# Varying an antibody Fv against a DUF3310 protein

The target is a protein of unknown function (DUF3310) from Mycobacteroides abscessus.

Target sequence: MTVAYDPVHRPLHYNNHPSGIECIEVTRLLCYDTGNATKYVWRRGDKGNPAQDLDKSLFYLADARNNVPECRYVPQRAVELLYRVAAAEPDPDAAKFYTAVAEMQWDAAEDAVRKLRAAFPV

Starting Fv, with each chain numbered sequentially: VH: EVQLVQSGAEVKKPGESLKISCKGSGYISTADMIGWVRQMPGKGLEWMGIIFLYSLNTRYSPSFQGQVTISADKSITTAYLQWSSLKASDTAMYYCARIAAGGDPDAIDLWGQGTLVTVSS VL: DIVMTQTPLSSPVTLGQPASISCRSSQSLLYYGEGNVFSWLQQRPGQPPRLLIYEASNRASGVPDRFSGSGAGTDFTLKISRVEAEDVGVYYCMQTFEHPITFGGGTKVEIK

In silico complex, binder last:
Amino acid sequence: MTVAYDPVHRPLHYNNHPSGIECIEVTRLLCYDTGNATKYVWRRGDKGNPAQDLDKSLFYLADARNNVPECRYVPQRAVELLYRVAAAEPDPDAAKFYTAVAEMQWDAAEDAVRKLRAAFPV
Amino acid sequence: EVQLVQSGAEVKKPGESLKISCKGSGYISTADMIGWVRQMPGKGLEWMGIIFLYSLNTRYSPSFQGQVTISADKSITTAYLQWSSLKASDTAMYYCARIAAGGDPDAIDLWGQGTLVTVSS
Amino acid sequence: DIVMTQTPLSSPVTLGQPASISCRSSQSLLYYGEGNVFSWLQQRPGQPPRLLIYEASNRASGVPDRFSGSGAGTDFTLKISRVEAEDVGVYYCMQTFEHPITFGGGTKVEIK
């Protein structure tokens, strides 16, 4: 299957999720830290270093929890998208991450990223 | 037309178990959440916890963590609140409430009629 | 947990006169373009609660325009411009900004 390149939104690899949802459709609804944490799970390994991407995701989740109270809220518009992303996600730990974000369960979100990270020991 | 219909009043003794229900009628999305609220006689509202219908994950207020069990059967759109061993201090009115996904921002727009639980020796 | 502090505890009001209820949250409930993740509930005697105001200032369906909400961030106010007999009950503020959801302690509105 070939998806047409969309030059307005981003290169195809950023937008090639099985749900058909683009990363930016979700992350633009999230606060900066949570959006970046989500982006780094979504695009892990795009530049050949999934361990580094997942470490960045953990950094943003921690910064949100410790320093940015408004990042604890996820708007209802994002919840529906995140559930659809989770339902189509083939990696069960990534699916758990998206569900945890939709449900504002930040400990579970961190745990999911740590499980994803464990697949890439360095 | 959308309603939350709760199970009937209960009279129990300390130490007994109990499971009360909250059934959605009409359209309830699997993206919705169902919460439980306690109101002790003459007192205010207390949030007990929530269940996410999509995942069946639960989140409890700290004072209720380990004190009750919230569960759901999403095939019949029914949430449950359960005690393994009732105490007299559990005497209260219990409400269920829905938080609708994708609707107006995080408003609890639908409430059950309440279930009165009386626990006395 | 976000603490919601409501005042007064009781508001006896002469029929037809205004009432004002305040609520303060322990942290800001403002979320970017969504507004304030804050609501007011009304509980009439013997009835379940019902949604009165959402997003701090929007009336829920079927709520008369004598009810108005205002405020932002941490300080919120509910006003009833002319109290009617059917307005007797307890009013609660509520936040759904983060889990666990929390309520204010309630304000009883009654006719004196």
């Amino acid at each position: 299957m070939t998806v047409a390149y969309d030059p307005v939104h981003r290169p195809l690899h950023y937008n090639n999720h099985p749900s058909g949802i683009e990363c930016i459709e979700v992350t633009r609804l999230l606060c900066y830290d949570t959006g970046n944490a989500t982006k780094y799970v979504w695009r892990r390994g795009d530049k050949g270093n999934p361990a580094q991407d997942l470490d960045k995701s953990l950094f943003y989740l921690a910064d949100a929890r410790n320093n940015v109270p408004e990042c604890r809220y996820v708007p209802q518009r994002a919840v529906e998208l995140l559930y659809r992303v989770a339902a189509a996600e083939p990696d069960p730990d990534a699916a758990k991450f998206y569900t945890a974000v939709a449900e504002m369960q930040w400990d579970a979100a961190e745990d999911a990223v740590r499980k994803l990270r464990a697949a890439f020991p360095v | 037309e959308v309603q939350l219909v709760q199970s009937g009043a209960e009279v129990k003794k300390p130490g007994e178990s109990l499971k009360i229900s909250c059934k959605g009628s009409g359209y309830i999305s699997t993206a919705d959440m169902i919460g439980w609220v306690r109101q002790m006689p003459g007192k205010g509202l207390e949030w007990m916890g929530i269940i996410f219908l999509y995942s069946l994950n639960t989140r409890y207020s700290p004072s209720f963590q380990g004190q009750v069990t919230i569960s759901a059967d999403k095939s019949i759109t029914t949430a449950y609140l359960q005690w393994s061993s009732l105490k007299a201090s559990d005497t209260a009115m219990y409400y269920c409430a829905r938080i609708a996904a994708g609707g107006d921002p995080d408003a609890i727009d639908l409430w059950g009629q309440g279930t009165l639980v009386t626990v006395s020796s | 947990d976000i603490v919601m502090t409501q005042t007064p505890l009781s508001s006896p009001v002469t029929l037809g006169q205004p009432a004002s209820i305040s609520c303060r949250s322990s942290q800001s409930l403002l979320y970017y373009g969504e507004g304030n993740v804050f609501s007011w509930l009304q509980q009439r005697p013997g009835q379940p609660p019902r949604l009165l105001i959402y997003e701090a200032s929007n009336r829920a369906s079927g709520v008369p325009d004598r009810f108005s909400g205002s405020g932002a961030g941490t300080d919120f106010t509910l006003k009833i411009s002319r109290v009617e007999a059917e307005d007797v009950g307890v009013y609660y503020c509520m936040q759904t900004f983060e889990h666990p959801i929390t309520f204010g302690g309630g304000t009883k509105v009654e006719i004196k």

All structures and effects on binding here are computed, reflecting how a prediction model judges the interface, and none is measured.

## Round 1: heavy F52S/D106Q

Heavy F52 rests against target E103, while heavy D106 hydrogen-bonds to target Y73 and lies against both it and Q76. With both replaced, the design ranks about the same, so the start remains the running best.

Heavy S52 hydrogen-bonds to target Y83 and E103, heavy M33 reaches that same glutamate, and heavy Q106 only grazes target Y73. Gains and losses may cancel.

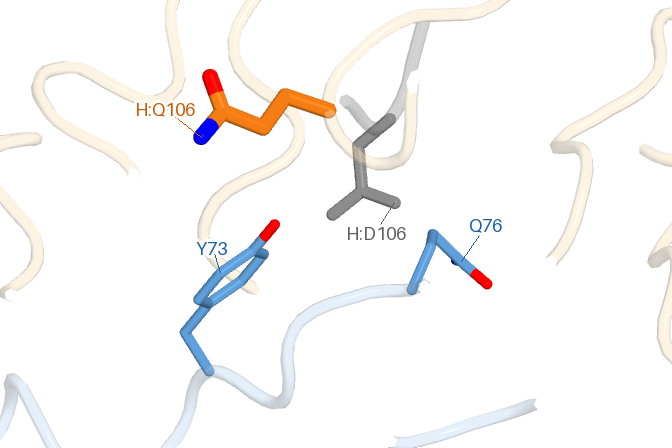
Heavy D106Q, with the old side chain in gray, the new one in orange, and target Y73 and Q76 in blue. Each close-up shows one of several predicted models, with close polar atoms joined by dashes; the text counts only contacts that most of the models share.

## Round 2: light Y32K

Light Y32, in CDR-L1, has no lasting contact with the target. Lysine here is predicted to boost binding greatly, and the variant becomes the running best.

Light K32 hydrogen-bonds to the backbone of target R28 and L30, and its own backbone bonds to target E70. Its flexible chain probably delivers the charged amine to carbonyls exposed at the end of a helix.

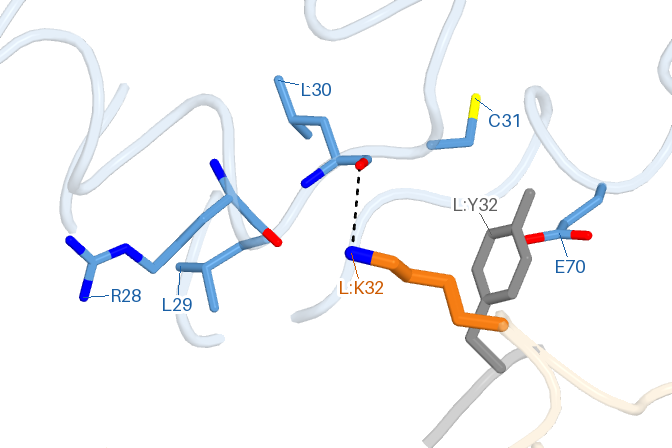
Light Y32K beside target R28, L29, L30, C31 and E70.

## Round 3: light G35Q/T96F

Light G35 makes no consistent contact, and light T96, in CDR-L3, only brushes target Y73. The pair ranks higher, and both replacements carry forward.

Light F96 settles against target Y73 and Q76, light Q35 skims Y73 and P75, and light E98 gains packing against target R72. The ring plausibly fills space that threonine leaves open, though neither replacement is tested alone.

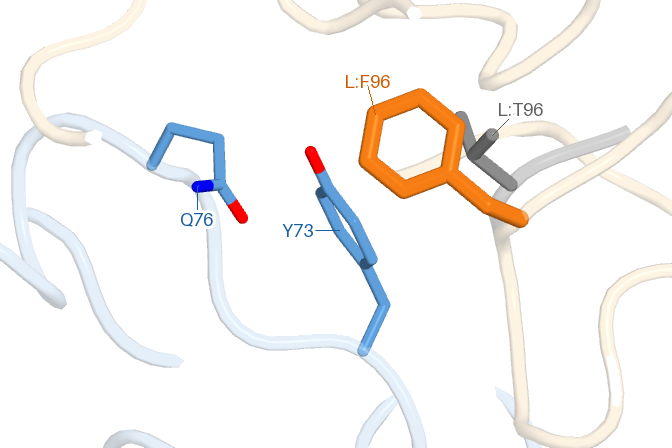
Light T96F with target Y73 and Q76.

## Round 4: light Y31R/F97D

Light Y31 hydrogen-bonds to the backbone of target L29 and C31 and lies against E70, Y73 and P75. Light F97 covers target P69, E70 and Y73. The predicted effect of replacing both is strongly negative, and the running best stands.

The variant cannot be placed reliably, so its contacts are unknown. Charged groups probably substitute poorly for these rings, particularly an aspartate near target E70.

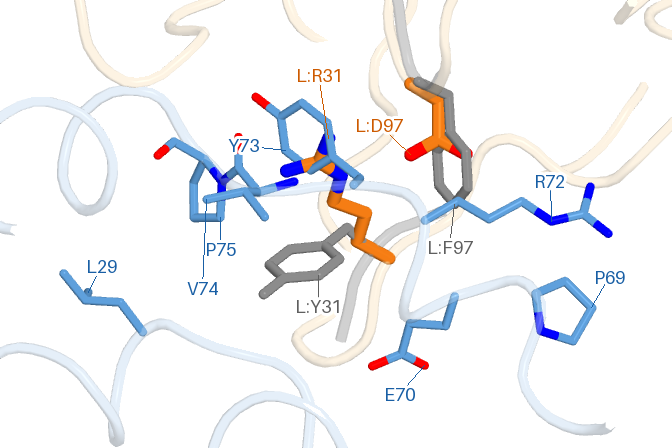
Light Y31R/F97D laid onto the earlier design's pose, near target L29, P69, E70, Y73 and P75.

## Round 5: heavy D106G

Heavy D106, in CDR-H3, now hydrogen-bonds to target Y73 and the backbone of Q76, against which it also packs. Removing its side chain leaves the ranking essentially unchanged, and aspartate stays.

Glycine keeps only faint contact with those residues. Heavy M33 also loses target V79, and light F96 loses target Y73. The aspartate's bonds may do little more than repay the cost of shedding its water.

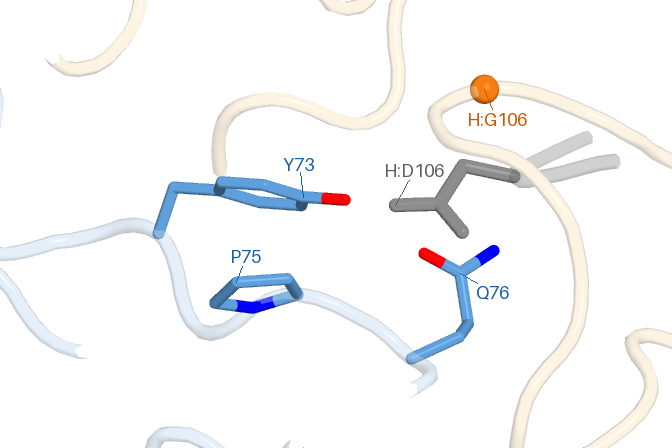
Heavy D106G with target Y73, P75 and Q76.

## Round 6: heavy G103D

Heavy G103, also in CDR-H3, sits just within reach of target Q76 and R77. Aspartate is expected to reduce affinity and is not kept.

It merely grazes target R77, while heavy G102 gains a main-chain hydrogen bond with that arginine and heavy M33 loses target V79. The added charge forms no salt bridge, so it may be a cost without a return.

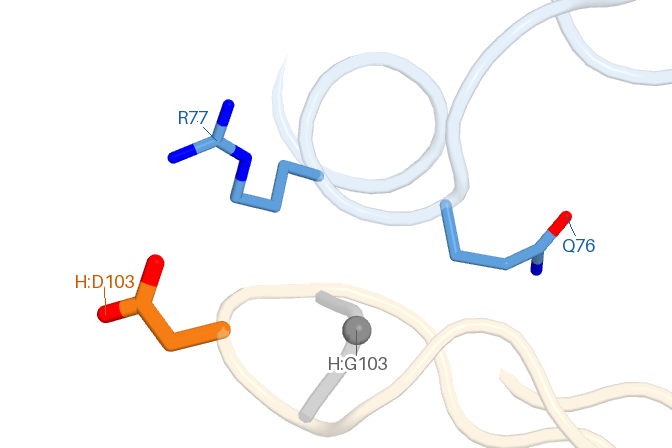
Heavy G103D beside target Q76 and R77.

## Round 7: heavy G103T

The same glycine, at the fringe of target Q76 and R77, now becomes threonine. The predicted effect is neutral, and the running best keeps glycine.

The contacts change just as they do with aspartate, so they cannot explain the different outcomes. The position evidently has room for a side chain, which suggests that the trouble in round 6 is charge.

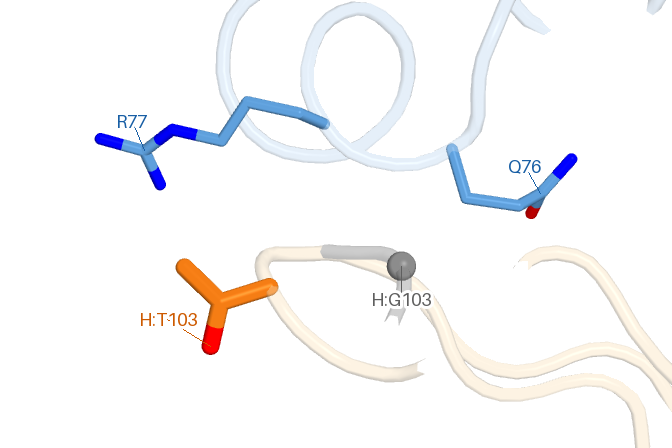
Heavy G103T beside target Q76 and R77.

## Round 8: heavy F52I/light Y31F

Heavy F52 leans on target E103, and light Y31 combines ring packing with hydrogen bonds to the backbone of target L29 and C31. This variant ranks far lower and is set aside.

No dependable binding orientation emerges. Since heavy position 52 accepts serine in round 1, suspicion falls on the lost hydroxyl of light Y31, although a poor fit of the branched isoleucine cannot be excluded.

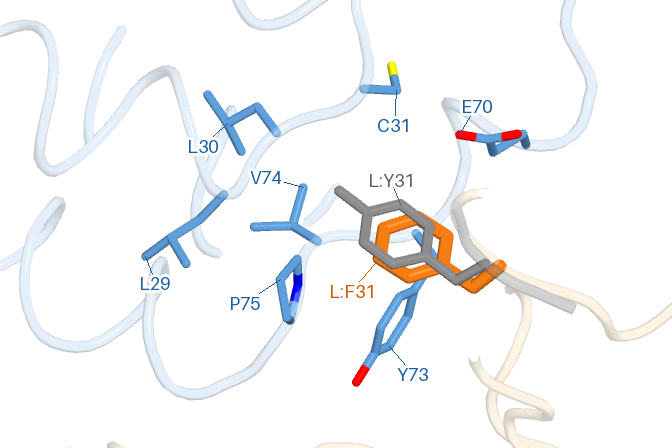
Light Y31F laid onto the earlier design's pose, near target L29, C31, E70, Y73 and P75.

## Round 9: heavy M33W/D104G

Heavy M33, in CDR-H1, touches target V79, whereas heavy D104 has no regular partner. Together the replacements are expected to enhance affinity, and both join the running best.

Heavy W33 spans target Q76, V79 and E103 and hydrogen-bonds to Y83. Heavy R59 moves its hydrogen bond from the backbone of target M104 to Q105, and light H99 gains one to the backbone of target E103. The broad indole, with its NH donor, is the likelier contributor, but heavy G104, though still out of contact, could help through loop flexibility or the removal of charge.

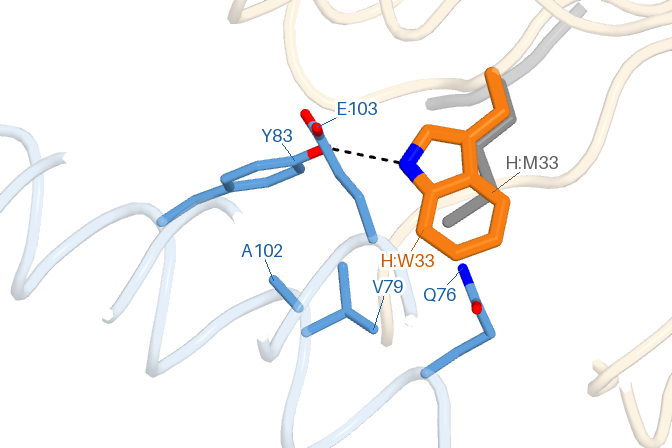
Heavy M33W among target Q76, V79, Y83, A102 and E103.

## Round 10: heavy Y54D/A101G

Heavy Y54, in CDR-H2, lies across target Y83, A87 and T99 and hydrogen-bonds to the A87 backbone. Heavy A101 lightly touches target Q76, V79 and E80. The pair is predicted to diminish binding sharply and is dropped.

Heavy D54 only brushes target R84, and heavy G101 only target E80. Heavy A31 loses target Y83, while heavy W33 trades its hydrogen bond to Y83 for one to E80 and leaves E103. Losing aromatic cover on this helical surface is the likeliest cause, though the glycine may contribute.

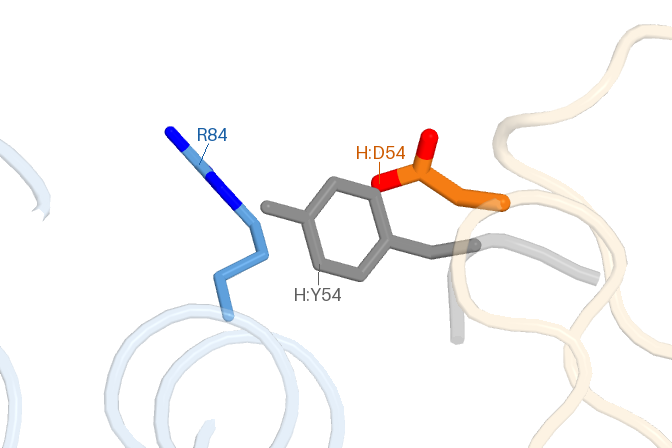
Heavy Y54D near target R84, with the old binder laid onto the new pose.

## Round 11: heavy F52Y/N57S

Both CDR-H2 residues meet target E103, heavy F52 by packing and heavy N57 through a hydrogen bond. The predicted effect is negative, so neither replacement is retained.

Heavy Y52 adds a bond to the backbone of target E103, and heavy S57 bonds to E103 and Q105. However, heavy W33 shifts from target E103 to M104, and heavy Y54 loses its packing against target A87. The new polar contacts may come at the expense of their neighbours' fit.

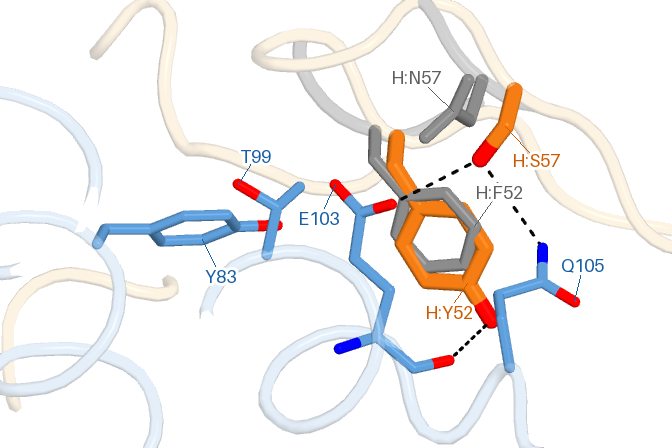
Heavy F52Y/N57S with target Y83, T99, E103 and Q105.

## Round 12: heavy D106L

Leucine replaces the aspartate that hydrogen-bonds to target Y73 and the Q76 backbone. The variant ranks about level with the running best, which stays in place.

Heavy L106 nestles against both residues, and its backbone bonds to target Q76, as does that of heavy P105. Heavy W33 and I99 lose their contact with the glutamine. As with glutamine and glycine at this position, the carboxylate appears dispensable.

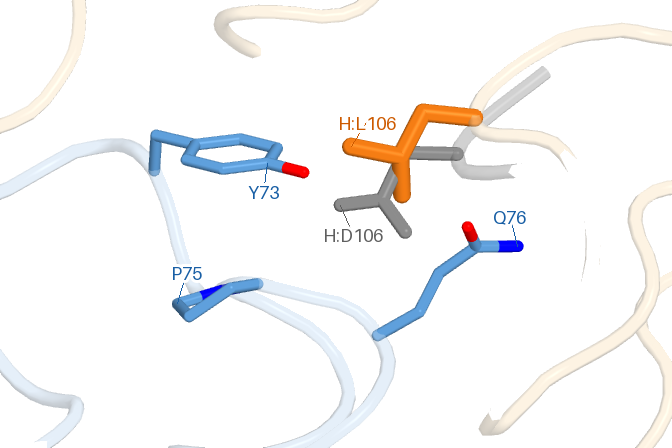
Heavy D106L with target Y73, P75 and Q76.

## Round 13: heavy D106A/light V37Q

Heavy D106 engages target Y73 and Q76, and light V37, in CDR-L1, also sits against that tyrosine. Replacing both is expected to reduce affinity greatly, and neither change is kept.

The modelled complex is too uncertain to interpret. Given the tolerance of heavy position 106, light V37Q is the stronger suspect, since a longer, polar side chain could disturb the packing around target Y73. It is not tested alone, however.

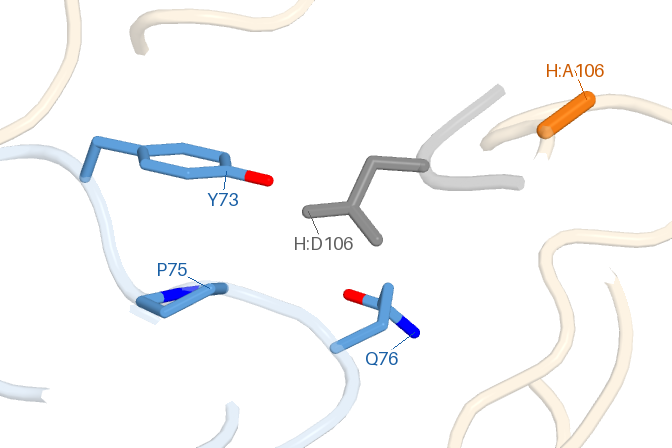
Heavy D106A laid onto the earlier design's pose, with target Y73, P75 and Q76.

## Round 14: light F97T

Light F97, in CDR-L3, rests its ring against target E70 and Y73. With threonine there the design ranks far lower, so phenylalanine stays.

Light T97 holds no stable contact and the binder shifts, with heavy W33 and I99 losing target Q76 and heavy R59 losing its bond to target Q105. The ring probably helps seat the whole Fv, and its loss could also account for round 4.

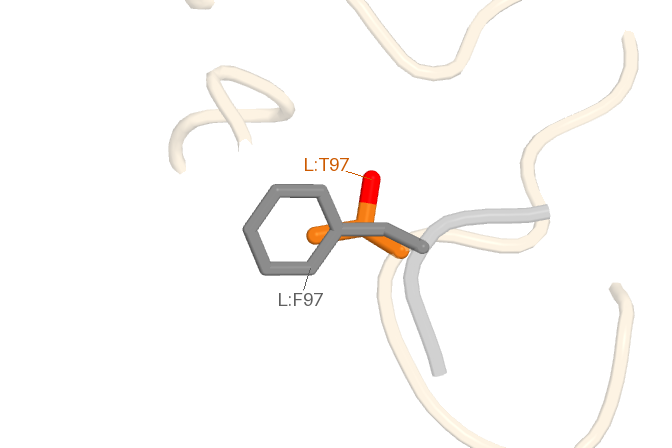
Light F97T, with the old binder laid onto the new pose.

## Round 15: heavy A31L/Y54F

Heavy A31 touches target Y83, while heavy Y54 covers target Y83, A87 and T99 and bonds to the A87 backbone. Predicted binding hardly changes, and the running best is retained.

Heavy L31 still meets target Y83. Heavy F54 gives up the hydrogen bond but keeps the packing and extends it to target A86. Alongside round 10, this suggests that the ring matters more than its hydroxyl.

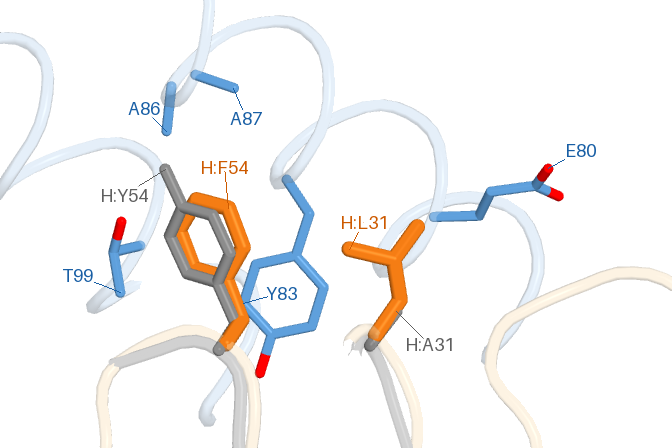
Heavy A31L/Y54F with target E80, Y83, A86, A87 and T99.

## The best design and what the target wants

The best design is the round 9 variant, carrying light Y32K/G35Q/T96F and heavy M33W/D104G. It ranks far higher than the start, and its interface is predicted with confidence.

Final sequence: VH: EVQLVQSGAEVKKPGESLKISCKGSGYISTADWIGWVRQMPGKGLEWMGIIFLYSLNTRYSPSFQGQVTISADKSITTAYLQWSSLKASDTAMYYCARIAAGGGPDAIDLWGQGTLVTVSS VL: DIVMTQTPLSSPVTLGQPASISCRSSQSLLYKGEQNVFSWLQQRPGQPPRLLIYEASNRASGVPDRFSGSGAGTDFTLKISRVEAEDVGVYYCMQFFEHPITFGGGTKVEIK

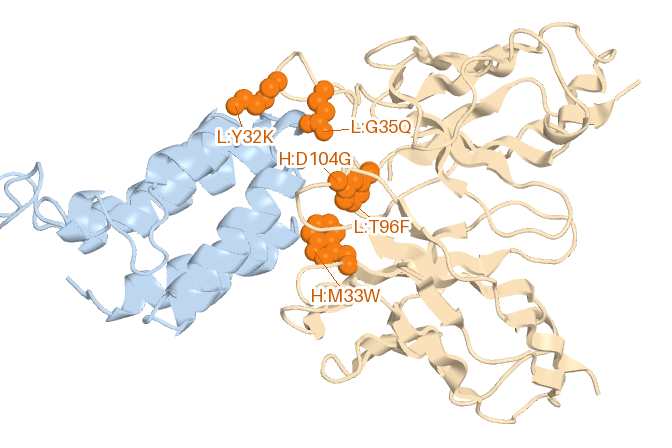
The whole final complex, with the target in pale blue, the binder in pale orange, and side chains that differ from the start as orange spheres.

The predictions favor hydrogen-bond donors facing the target backbone from R28 to C31. Light K32 is the clearest case, and light Y31 probably serves there too. Around target Y73 they favor nonpolar packing from light F97 and, judging by paired replacements, light F96 and V37. Near target V79, Y83 and E103, paired replacements likewise point to tryptophan at heavy 33, an aromatic ring at heavy 54, and keeping heavy F52/N57 over Y52/S57.

Heavy 106 accepts quite different side chains without gain, and heavy 103 takes glycine or threonine but disfavors aspartate. Above all, the predictions argue against trading the contacting rings at light 31, light 97 and heavy 54 for small or charged residues, and against assuming that an extra hydrogen bond will improve a design.